# A helical minibinder against a dihydroorotate dehydrogenase domain

The surface covered by this binder is a patchwork of loops, strands and helices on a dihydroorotate dehydrogenase catalytic domain-containing protein from a Chloroflexota bacterium.

Target sequence: MAFPIHHSAFIVHHLIELAPSHKIGLALNSPLIAGGGAFGFADEYAPLVDFSRFGAFITNPITLRPRSPADGPRVIPFPGGALIHTGLPNAGLSAVVRDCERKWAKMGCPVVIHVAATTPEEAAACAERLDRVEAVAGIEVGFRDDESLSDAESMLREMIQRARQPIIVSLPHARAAAFARMAERAGAQALTVTAPPRGTLRRGSDWVSGRLYGPSLLPSALSVVREIKKQTALPMIGAGGAHTKADVEAMLEAGASAVMVDSAVWVDAVGVSRLSATQTPTPDSASFL

Starting binder, 91 residues: MSFIELAEELIEELAKGSDSEKIEELLEELREKAEKLNDENAENIVELFEDVVEERKEVIQSDDDSKDAAYYVKYDIVTVQFNNFAISRSS

Here is the predicted structure of the unmutated complex.
């Protein structure tokens, strides 16, 4: 124990670096990452979630131009989870930055912007817009499951060339290994393993396709994390179905450097920041003798 | 009406695009029910609904359709949170 002249709390022993070869880096004080499209763009959960206890916050997907929400029901529960079909509603990158930049500066943890670009030109424009935003500590890029590897690589290279922030690639679930190799080759600094898998459910007379969330995903997510660990030296964010402290520990043991929390916020928004086995120390002027 | 029944009605009336007086009335009744329950999770649900209703006011006053996205994200957040709250209390 060092001299606790100006504080009395626990010393944080687990500083996690997601961009160890990057000029700026991306250092986390906790292995927990709030993301996966579950937490909004800034402070939507702030009444309930203490983001200062997370290692990072990753926004919902943002596109260059505004997108409207999907019609009809956007959340379809099933045993063990939910299918989410939102249409990626967002105000467009410039408007989101304008509206949220000051909120990001006050989040209490590093903020990562999730960009959902569809062309290299859009990816370049998004990166250029984010390049000088000081409140943005990193960029996560996501791809459609059917995106060609060559187009994805072009988008990724355009972003790496133009943004000063480290780039994280959210791997399509069904093609995680191929995208992991492409991402590392192109210069990504970390991988999210993985984006939520797609699925389909019947709702009345309609078929609805969307992204799958919930604790039922954990076993397959662990399998993918273990497999990708064998193929890359990049830091990994383990994603999919982590709802308990034991689930978070399992992701770390599988080889993830950090663990994304998404659907767990829907079960216990107040408690979700406490899923880490390693807690950020609470400063306490009374208790350390 | 119970807290759960009020929340279900508020979700439905928001989805229908009902007038602001109806929405505000339901929100006030929901707040009162949450206070009587003395349940932190119920009060948290009310806070999320308050954020949705406040965002809705800005959408109604705006000529810019791109501002609808923030409203629908907040609406979806409270819908998911409430659904899990309702399930947990029926078990």
């Amino acid at each position: 124990m060092a001299f606790p002249i100006h504080h009395s709390a626990f010393i944080v022993h687990h500083l996690i670096e997601l961009a160890p070869s990057h000029k700026i880096g991306l250092a986390l004080n906790s292995p927990l990452i709030a993301g996966g499209g579950a937490f909004g763009f800034a402070d939507e959960y702030a009444p309930l979630v203490d983001f200062s206890r997370f290692g990072a916050f990753i926004t919902n997907p943002i596109t260059l131009r505004p997108r409207s929400p999907a019609d009809g029901p956007r959340v379809i529960p099933f045993p063990g989870g939910a299918l989410i079909h939102t249409g990626l509603p967002n105000a467009g990158l410039s408007a989101v930055v304008r509206d949220c930049e000051r909120k990001w500066a006050k989040m209490g943890c590093p903020v990562v912007i999730h960009v959902a670009a569809t062309t290299p030109e859009e990816a370049a424009a998004c990166a250029e817009r984010l390049d000088r935003v000081e409140a943005v500590a990193g960029i996560e890029v996501g791809f459609r499951d059917d995106e060609s590897l060559s187009d994805a690589e072009s988008m990724l290279r355009e972003m790496i060339q133009r943004a000063r922030q480290p780039i994280i690639v959210s791997l399509p679930h069904a093609r995680a290994a191929a995208f992991a190799r492409m991402a590392e080759r192109a210069g990504a600094q970390a991988l999210t393993v993985t984006a939520p898998p797609r699925g389909t459910l019947r709702r009345g007379s309609d078929w609805v396709s969307g992204r799958l969330y919930g604790p039922s995903l954990l076993p397959s997510a662990l399998s993918v994390v273990r497999e990708i660990k064998k193929q890359t030296a990049l830091p990994m964010i383990g994603a999919g179905g982590a709802h308990t402290k034991a689930d978070v520990e399992a992701m770390l043991e599988a080889g993830a450097s950090a663990v994304m929390v998404d659907s767990a916020v829907w079960v216990d928004a107040v408690g979700v920041s406490r899923l880490s086995a390693t807690q950020t120390p609470t400063p306490d002027s009374a208790s350390f003798l | 009406m119970s807290f759960i029944e009020l929340a279900e009605e508020l979700i439905e009336e928001l989805a229908k695009g009902s007038d602001s007086e109806k929405i505000e009335e339901l929100l006030e009744e929901l707040r009162e029910k949450a206070e009587k329950l003395n349940d932190e999770n119920a009060e948290n649900i009310v806070e999320l609904f308050e954020d949705v209703v406040e965002e809705r006011k800005e959408v109604i006053q705006s000529d810019d359709d791109s501002k609808d996205a923030a409203y629908y994200v907040k609406y979806d957040i409270v819908t998911v949170q409430f659904n899990n709250f309702a399930i947990s209390r029926s078990s």

Every structure and outcome here reflects a computational prediction of the interface, and none was measured in a laboratory. Each candidate was made from the best design so far, the current lead, and compared with it. Changes always refer to binder residues.

## Helix 1 and the middle of helix 4

The first candidate carried Ala15Asp in helix 1. The starting binder could not be placed reliably on the target, so Ala15 had no known partner. The change was predicted to strengthen binding, and this candidate became the current lead. Asp15 made no consistent contact with the target, leaving the gain unexplained.

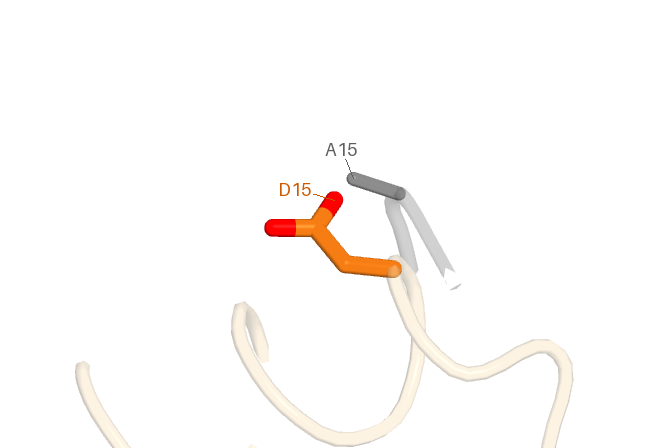
Ala15Asp, with no target residue near enough to draw; close-ups show old side chains in gray, new ones in orange and target residues in blue. These views use one predicted model apiece and draw its polar contacts as dashes; the text follows the consensus of the predictions, so the two can differ.

Tyr75His and Ile77Leu came next, both in helix 4. Tyr75 had grazed target Arg74, while Ile77 lay against target Glu44 and Tyr45. The pair was predicted to weaken binding and was dropped. The binder's position became uncertain. Leucine matches isoleucine in size but branches differently, which may have mattered, although the histidine could also have been responsible.

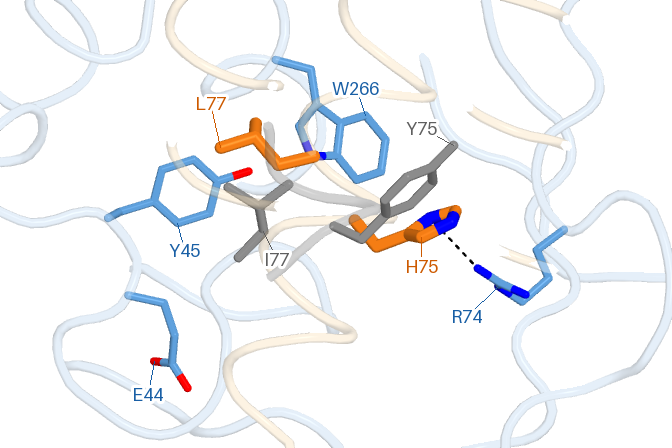
Tyr75His and Ile77Leu with target Glu44, Tyr45, Arg74 and Trp266.

Another candidate combined Lys74Glu with Val80Phe. In the current lead, Lys74 rested on target Glu44 and Val80 on target Trp266. This candidate was predicted to bind far worse, and no dependable binding arrangement emerged. A glutamate beside target Glu44 could have been repelled, or the phenylalanine could have crowded the tryptophan.

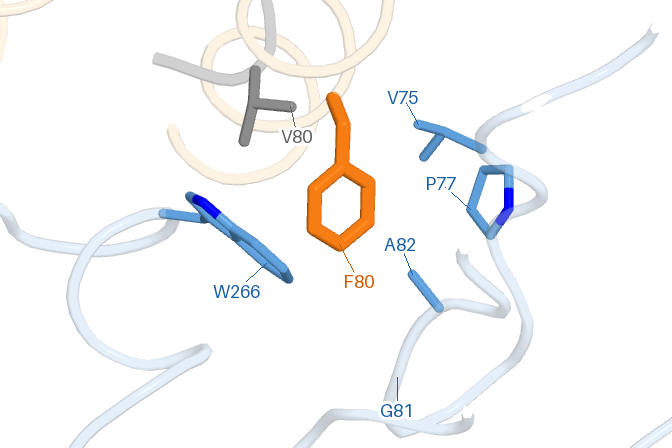
Val80Phe with target Val75, Pro77 and Trp266.

Ile77Val, tested alone, shortened the side chain lying against target Glu44 and Tyr45. It underperformed badly in silico, again leaving the binder without a reliable placement. Valine keeps isoleucine's branch near the backbone but has one carbon fewer, so the loss suggested that filling this site required isoleucine's reach.

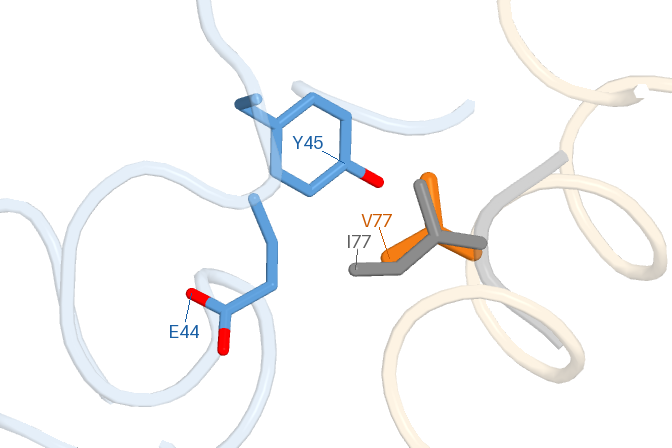
Ile77Val with target Glu44 and Tyr45.

## Around target Trp266

Thr79Glu and Gln81Val were introduced together in helix 4. Thr79 had no regular partner, whereas Gln81 lay against target Tyr45 and hydrogen-bonded to it and to the backbone of target Val265. The candidate was predicted to bind better and took over as the current lead. Val81 now pressed against target Trp266, Glu79 brushed target Val75, and binder Asn84 lost its packing and backbone hydrogen bond with Trp266. A compact nonpolar contact may have been worth more than the lost hydrogen bonds, though neither change was tested alone.

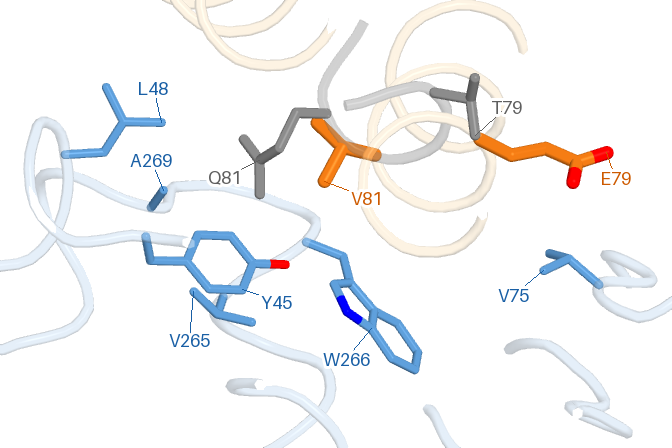
Thr79Glu and Gln81Val with target Tyr45, Val75, Val265 and Trp266.

The next candidate carried Glu47Met in helix 3, with Ile77Arg, Val80Tyr and Val81Leu. Glu47 had skimmed target Pro47 and Leu48, and Ile77 had met target Glu44 and Tyr45. Both valines touched target Trp266, with Val80 also reaching target Val75. The set was predicted to weaken binding greatly. Met47 sat more firmly on its partners, Tyr80 added target Ile84 and Leu81 kept Trp266, but Arg77 lost Glu44 and binder Ala69 left target Pro89. The larger side chains may have kept helix 4 from seating properly.

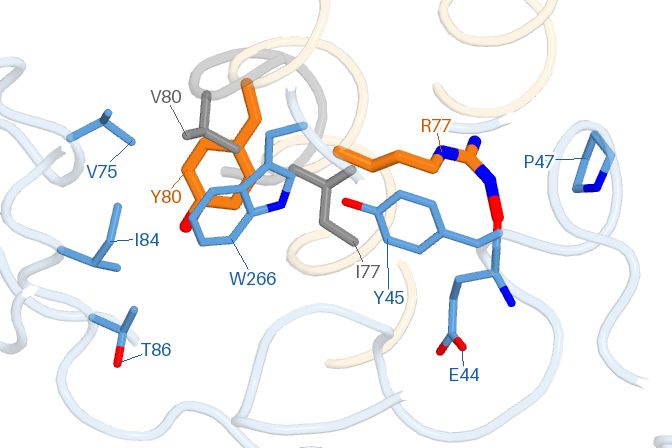
Ile77Arg and Val80Tyr with target Glu44, Tyr45, Val75, Ile84 and Trp266.

Asn41Lys in helix 3 was then combined with Tyr72Trp, Val80Glu and Asn84Phe. Asn41 had lightly touched target Val267, and Tyr72 lay on target Pro69 and Arg74. Val80 met target Val75 and Trp266, while Asn84 only grazed target Trp266 and Val267. This candidate outperformed the current lead in silico and replaced it.

Lys41 hydrogen-bonded to the backbone of target Val267, and Trp72 extended to target Pro89. Glu80 both leaned on and hydrogen-bonded to target Trp266, while Phe84 spread across target Gly81, Ala82, Trp266 and Val267. Neighboring contacts shifted too. A carboxylate suits tryptophan's ring NH, and a flat ring can lie close over small residues, so both were plausible contributors, but the credit belonged to the set.

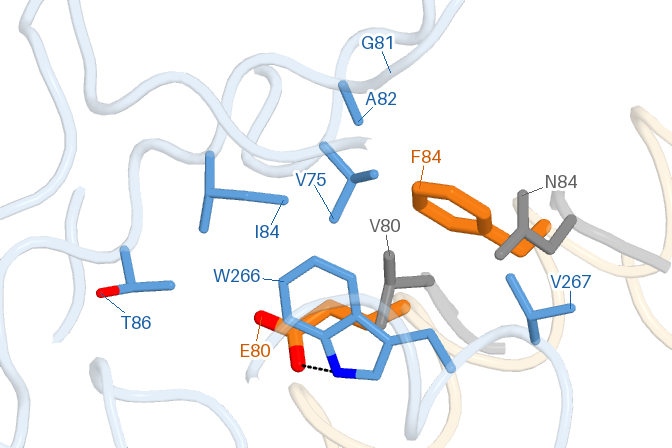
Val80Glu and Asn84Phe with target Gly81, Ala82, Trp266 and Val267.

Asn83Thr altered a helix 4 residue that rested against target Val75. This single change was predicted to strengthen binding and was carried forward. Thr83 kept Val75 and added target Pro77. Its branched, methyl-bearing side chain probably suited these nonpolar neighbors better than an amide did.

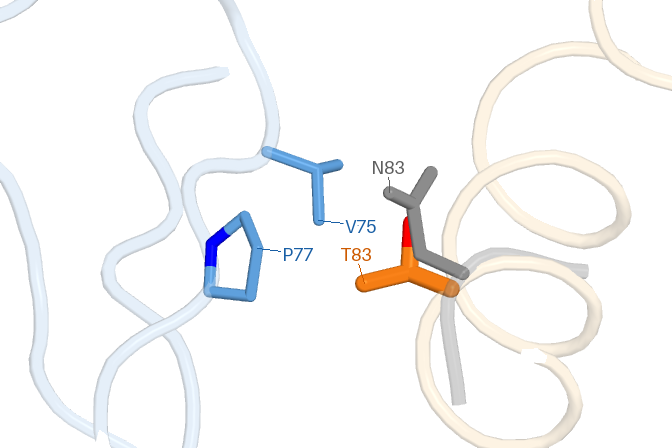
Asn83Thr with target Val75 and Pro77.

## The target's Glu44 loop and Pro77 strand

Asn44Trp and Leu48Phe in helix 3 were tried with Ile77Trp. Binder Asn44 and Leu48 had both touched target Leu48, and Ile77 still met target Glu44 and Tyr45. The candidate was predicted to bind much worse. Trp44 added target Tyr45 and Trp77 added target Gly40, but Phe48 merely brushed target Glu44. Binder Lys41 lost target Asp268, and Trp72 lost target Arg74 and Pro89. The bulky rings may have gained local contact by displacing other parts of the binder.

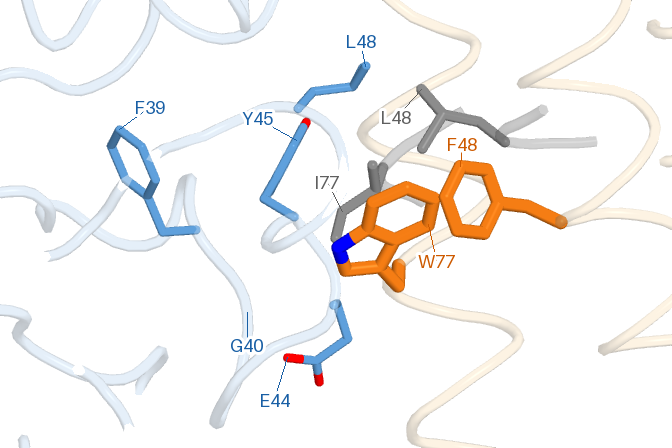
Leu48Phe and Ile77Trp with target Gly40, Glu44, Tyr45 and Leu48.

Asp51Asn in helix 3 was paired with Ile87Trp in helix 4. Asp51 had grazed target Glu44 and Ala46, and Ile87 lay on target Pro77. Predicted binding was essentially unchanged, so the current lead stayed. Asn51 hydrogen-bonded to the backbone of both its partners, Trp87 added target Phe78 and Pro79, and binder Leu48 reached target Tyr45. However, Lys41 lost its hydrogen bond to target Val267. A broader interface brought no net benefit.

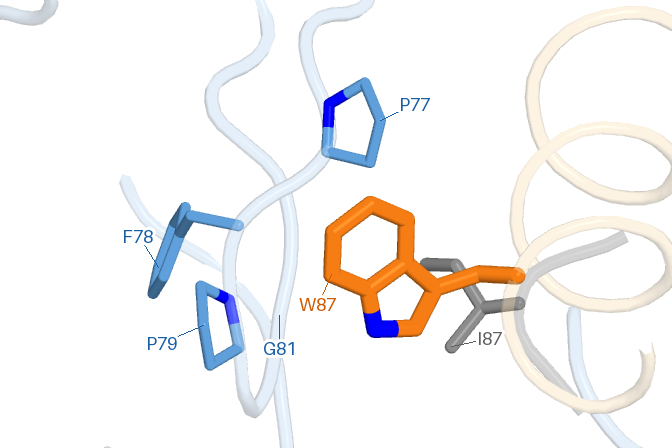
Ile87Trp with target Pro77, Phe78 and Pro79.

Thr83Val swapped a hydroxyl for a methyl group beside target Val75 and Pro77. It performed about equally in silico and was not kept. Valine retained both contacts, suggesting that the small branched shape shared by the two residues mattered more than the hydroxyl.

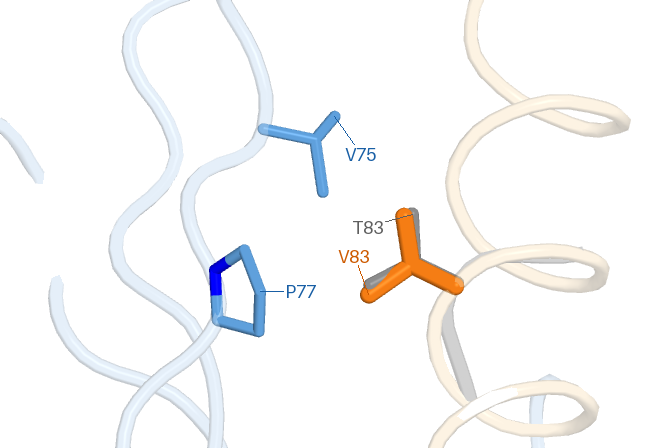
Thr83Val with target Val75 and Pro77.

Ile77Phe and Phe84Ile exchanged two side chains along helix 4. Ile77 had faced target Glu44 and Tyr45, and Phe84 had covered target Gly81, Ala82, Trp266 and Val267. The exchange was predicted to weaken binding sharply. The binder adopted a different pose, with Phe77 extending to target Ala38, Phe39 and Gly40 and Ile84 holding no lasting contact. Although the composition was identical, each site apparently needed its own shape, and either mismatch could have moved the binder.

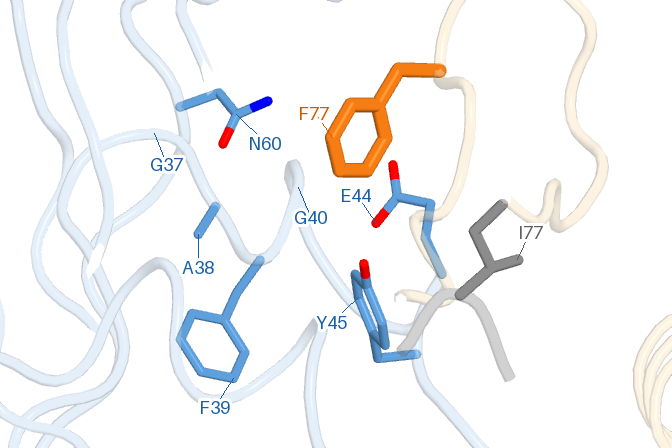
Ile77Phe with target Ala38, Phe39, Gly40, Glu44 and Tyr45, the earlier binder superimposed on the candidate's pose.

## Target Arg74 and the surrounding surface

Glu55Ala in helix 3 accompanied Tyr71Phe and Asp76Ile in helix 4. Glu55 and Tyr71 had no consistent target partners, while Asp76 formed a salt bridge with target Arg74 and touched target Thr86. The candidate was predicted to bind better and became the current lead.

Ile76 nestled against target Arg74, Thr86 and Pro89, and binder Asp15 now formed a salt bridge with Arg74. Trp72 gave up Pro89, and Glu79 left target Val75. Isoleucine may have supplied nonpolar packing while another acid satisfied the arginine's charge. Ala55 and Phe71 stayed clear of the target, but could have helped indirectly.

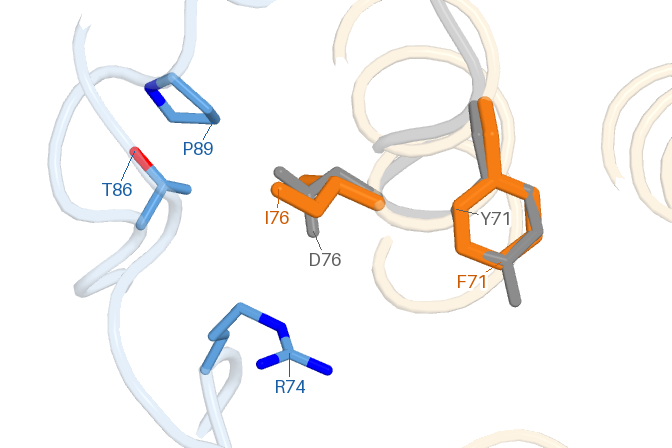
Tyr71Phe and Asp76Ile with target Arg74, Thr86 and Pro89.

Glu50Lys in helix 3 was tested with Val73Thr in helix 4. Glu50 lay away from the interface, and Val73 touched target Phe41 and Glu44. The pair made little difference to predicted binding and was set aside. Lys50 found no partner, and Thr73 preserved both contacts, as might be expected from its valine-like shape.

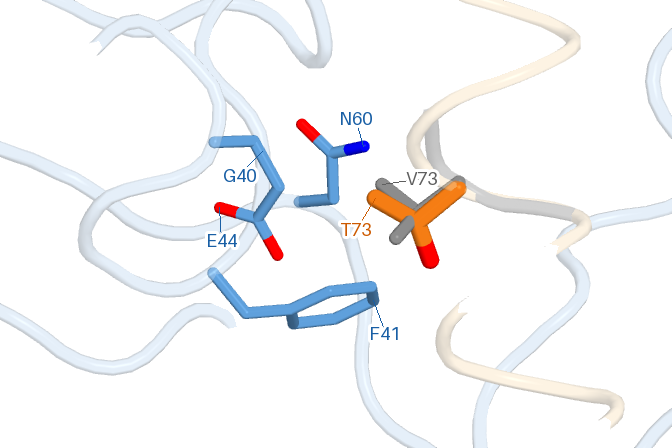
Val73Thr with target Phe41 and Glu44.

Asn44Asp and Ile60Lys both fell in helix 3, where Asn44 touched target Leu48 and Ile60 had no regular target contact. This candidate was predicted to bind about as well as the current lead, which was retained. Asp44 kept Leu48 and Lys60 remained unengaged. Binder Glu47 gained target Pro47, while Val81 lost target Tyr45. Position 44 seemed to tolerate a charge on a side chain of similar size.

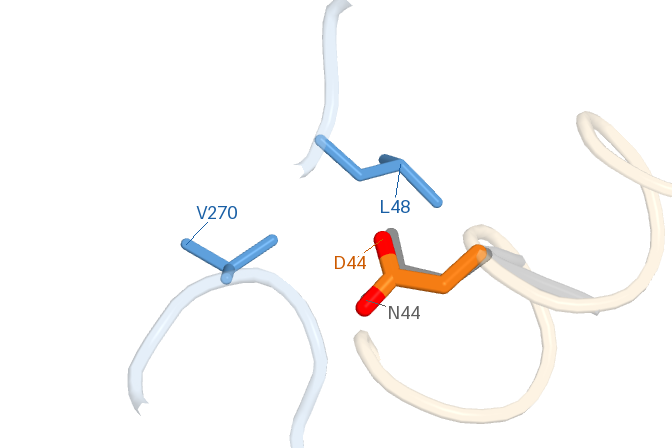
Asn44Asp with target Leu48 and Val270.

A further candidate combined Asn44Trp, Glu79Asp, Glu80Tyr and Phe84Met. Asn44 had touched target Leu48, and Glu79 by now formed a salt bridge with target Arg74. Glu80 lay against target Ile84 and Trp266, hydrogen-bonding to the latter, and Phe84 covered target Gly81, Ala82, Gly214, Ser263, Trp266 and Val267. The candidate underperformed by a wide margin in silico.

Trp44 added target Ala269, but the shorter Asp79 traded its salt bridge for contact with target Val75. Tyr80 also reached Val75 yet lacked the hydrogen bond, and Met84 had no stable partner. Binder Lys41, Leu48 and Val81 lost contacts as well. Any of these losses could have contributed.

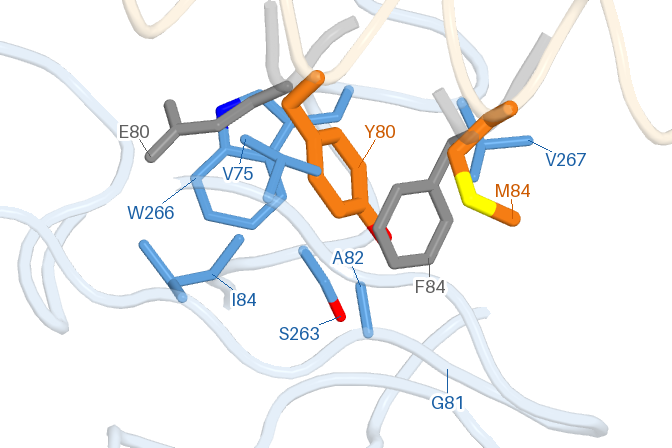
Glu80Tyr and Phe84Met with target Val75, Gly81, Ala82, Ile84, Trp266 and Val267.

## The interface as a whole

The best design was the candidate that introduced Glu55Ala, Tyr71Phe and Asp76Ile. It also inherited Ala15Asp, Asn41Lys, Tyr72Trp, Thr79Glu, Val80Glu, Gln81Val, Asn83Thr and Asn84Phe. It was predicted to bind far better than the starting binder, with a confidently modelled interface.

Final sequence: MSFIELAEELIEELDKGSDSEKIEELLEELREKAEKLNDEKAENIVELFEDVVEARKEVIQSDDDSKDAAFWVKYIIVEEVFTFFAISRSS

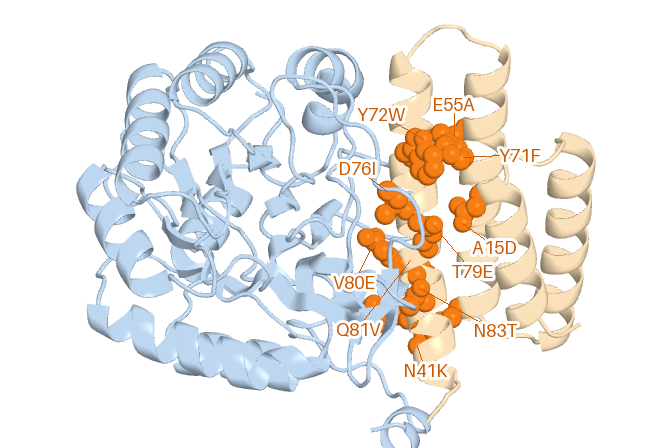
The final complex, with the target in pale blue, the binder in pale orange and side chains that differ from the start as orange spheres.

The predictions favored an interface carried by binder helix 4. Around target Trp266, they favored a compact valine at binder position 81, a hydrogen-bonding glutamate at 80 and a phenylalanine at 84, although these arrived alongside other changes. Against target Glu44 and Tyr45, they favored isoleucine at 77, and against target Val75 and Pro77, a small branched threonine or valine at 83. Near target Arg74, the preferred design combined nonpolar Trp72 and Ile76 with salt bridges from Asp15 and Glu79.

The predictions argued against replacing binder Ile77, since every candidate that did so fared worse, including valine alone. Aromatic rings at 80, tryptophan at 44 and isoleucine or methionine at 84 also appeared only in losing combinations, so their individual costs remained uncertain. Overall, this surface was predicted to reward closely fitting side chains, and added bulk often made new contacts without improving the design.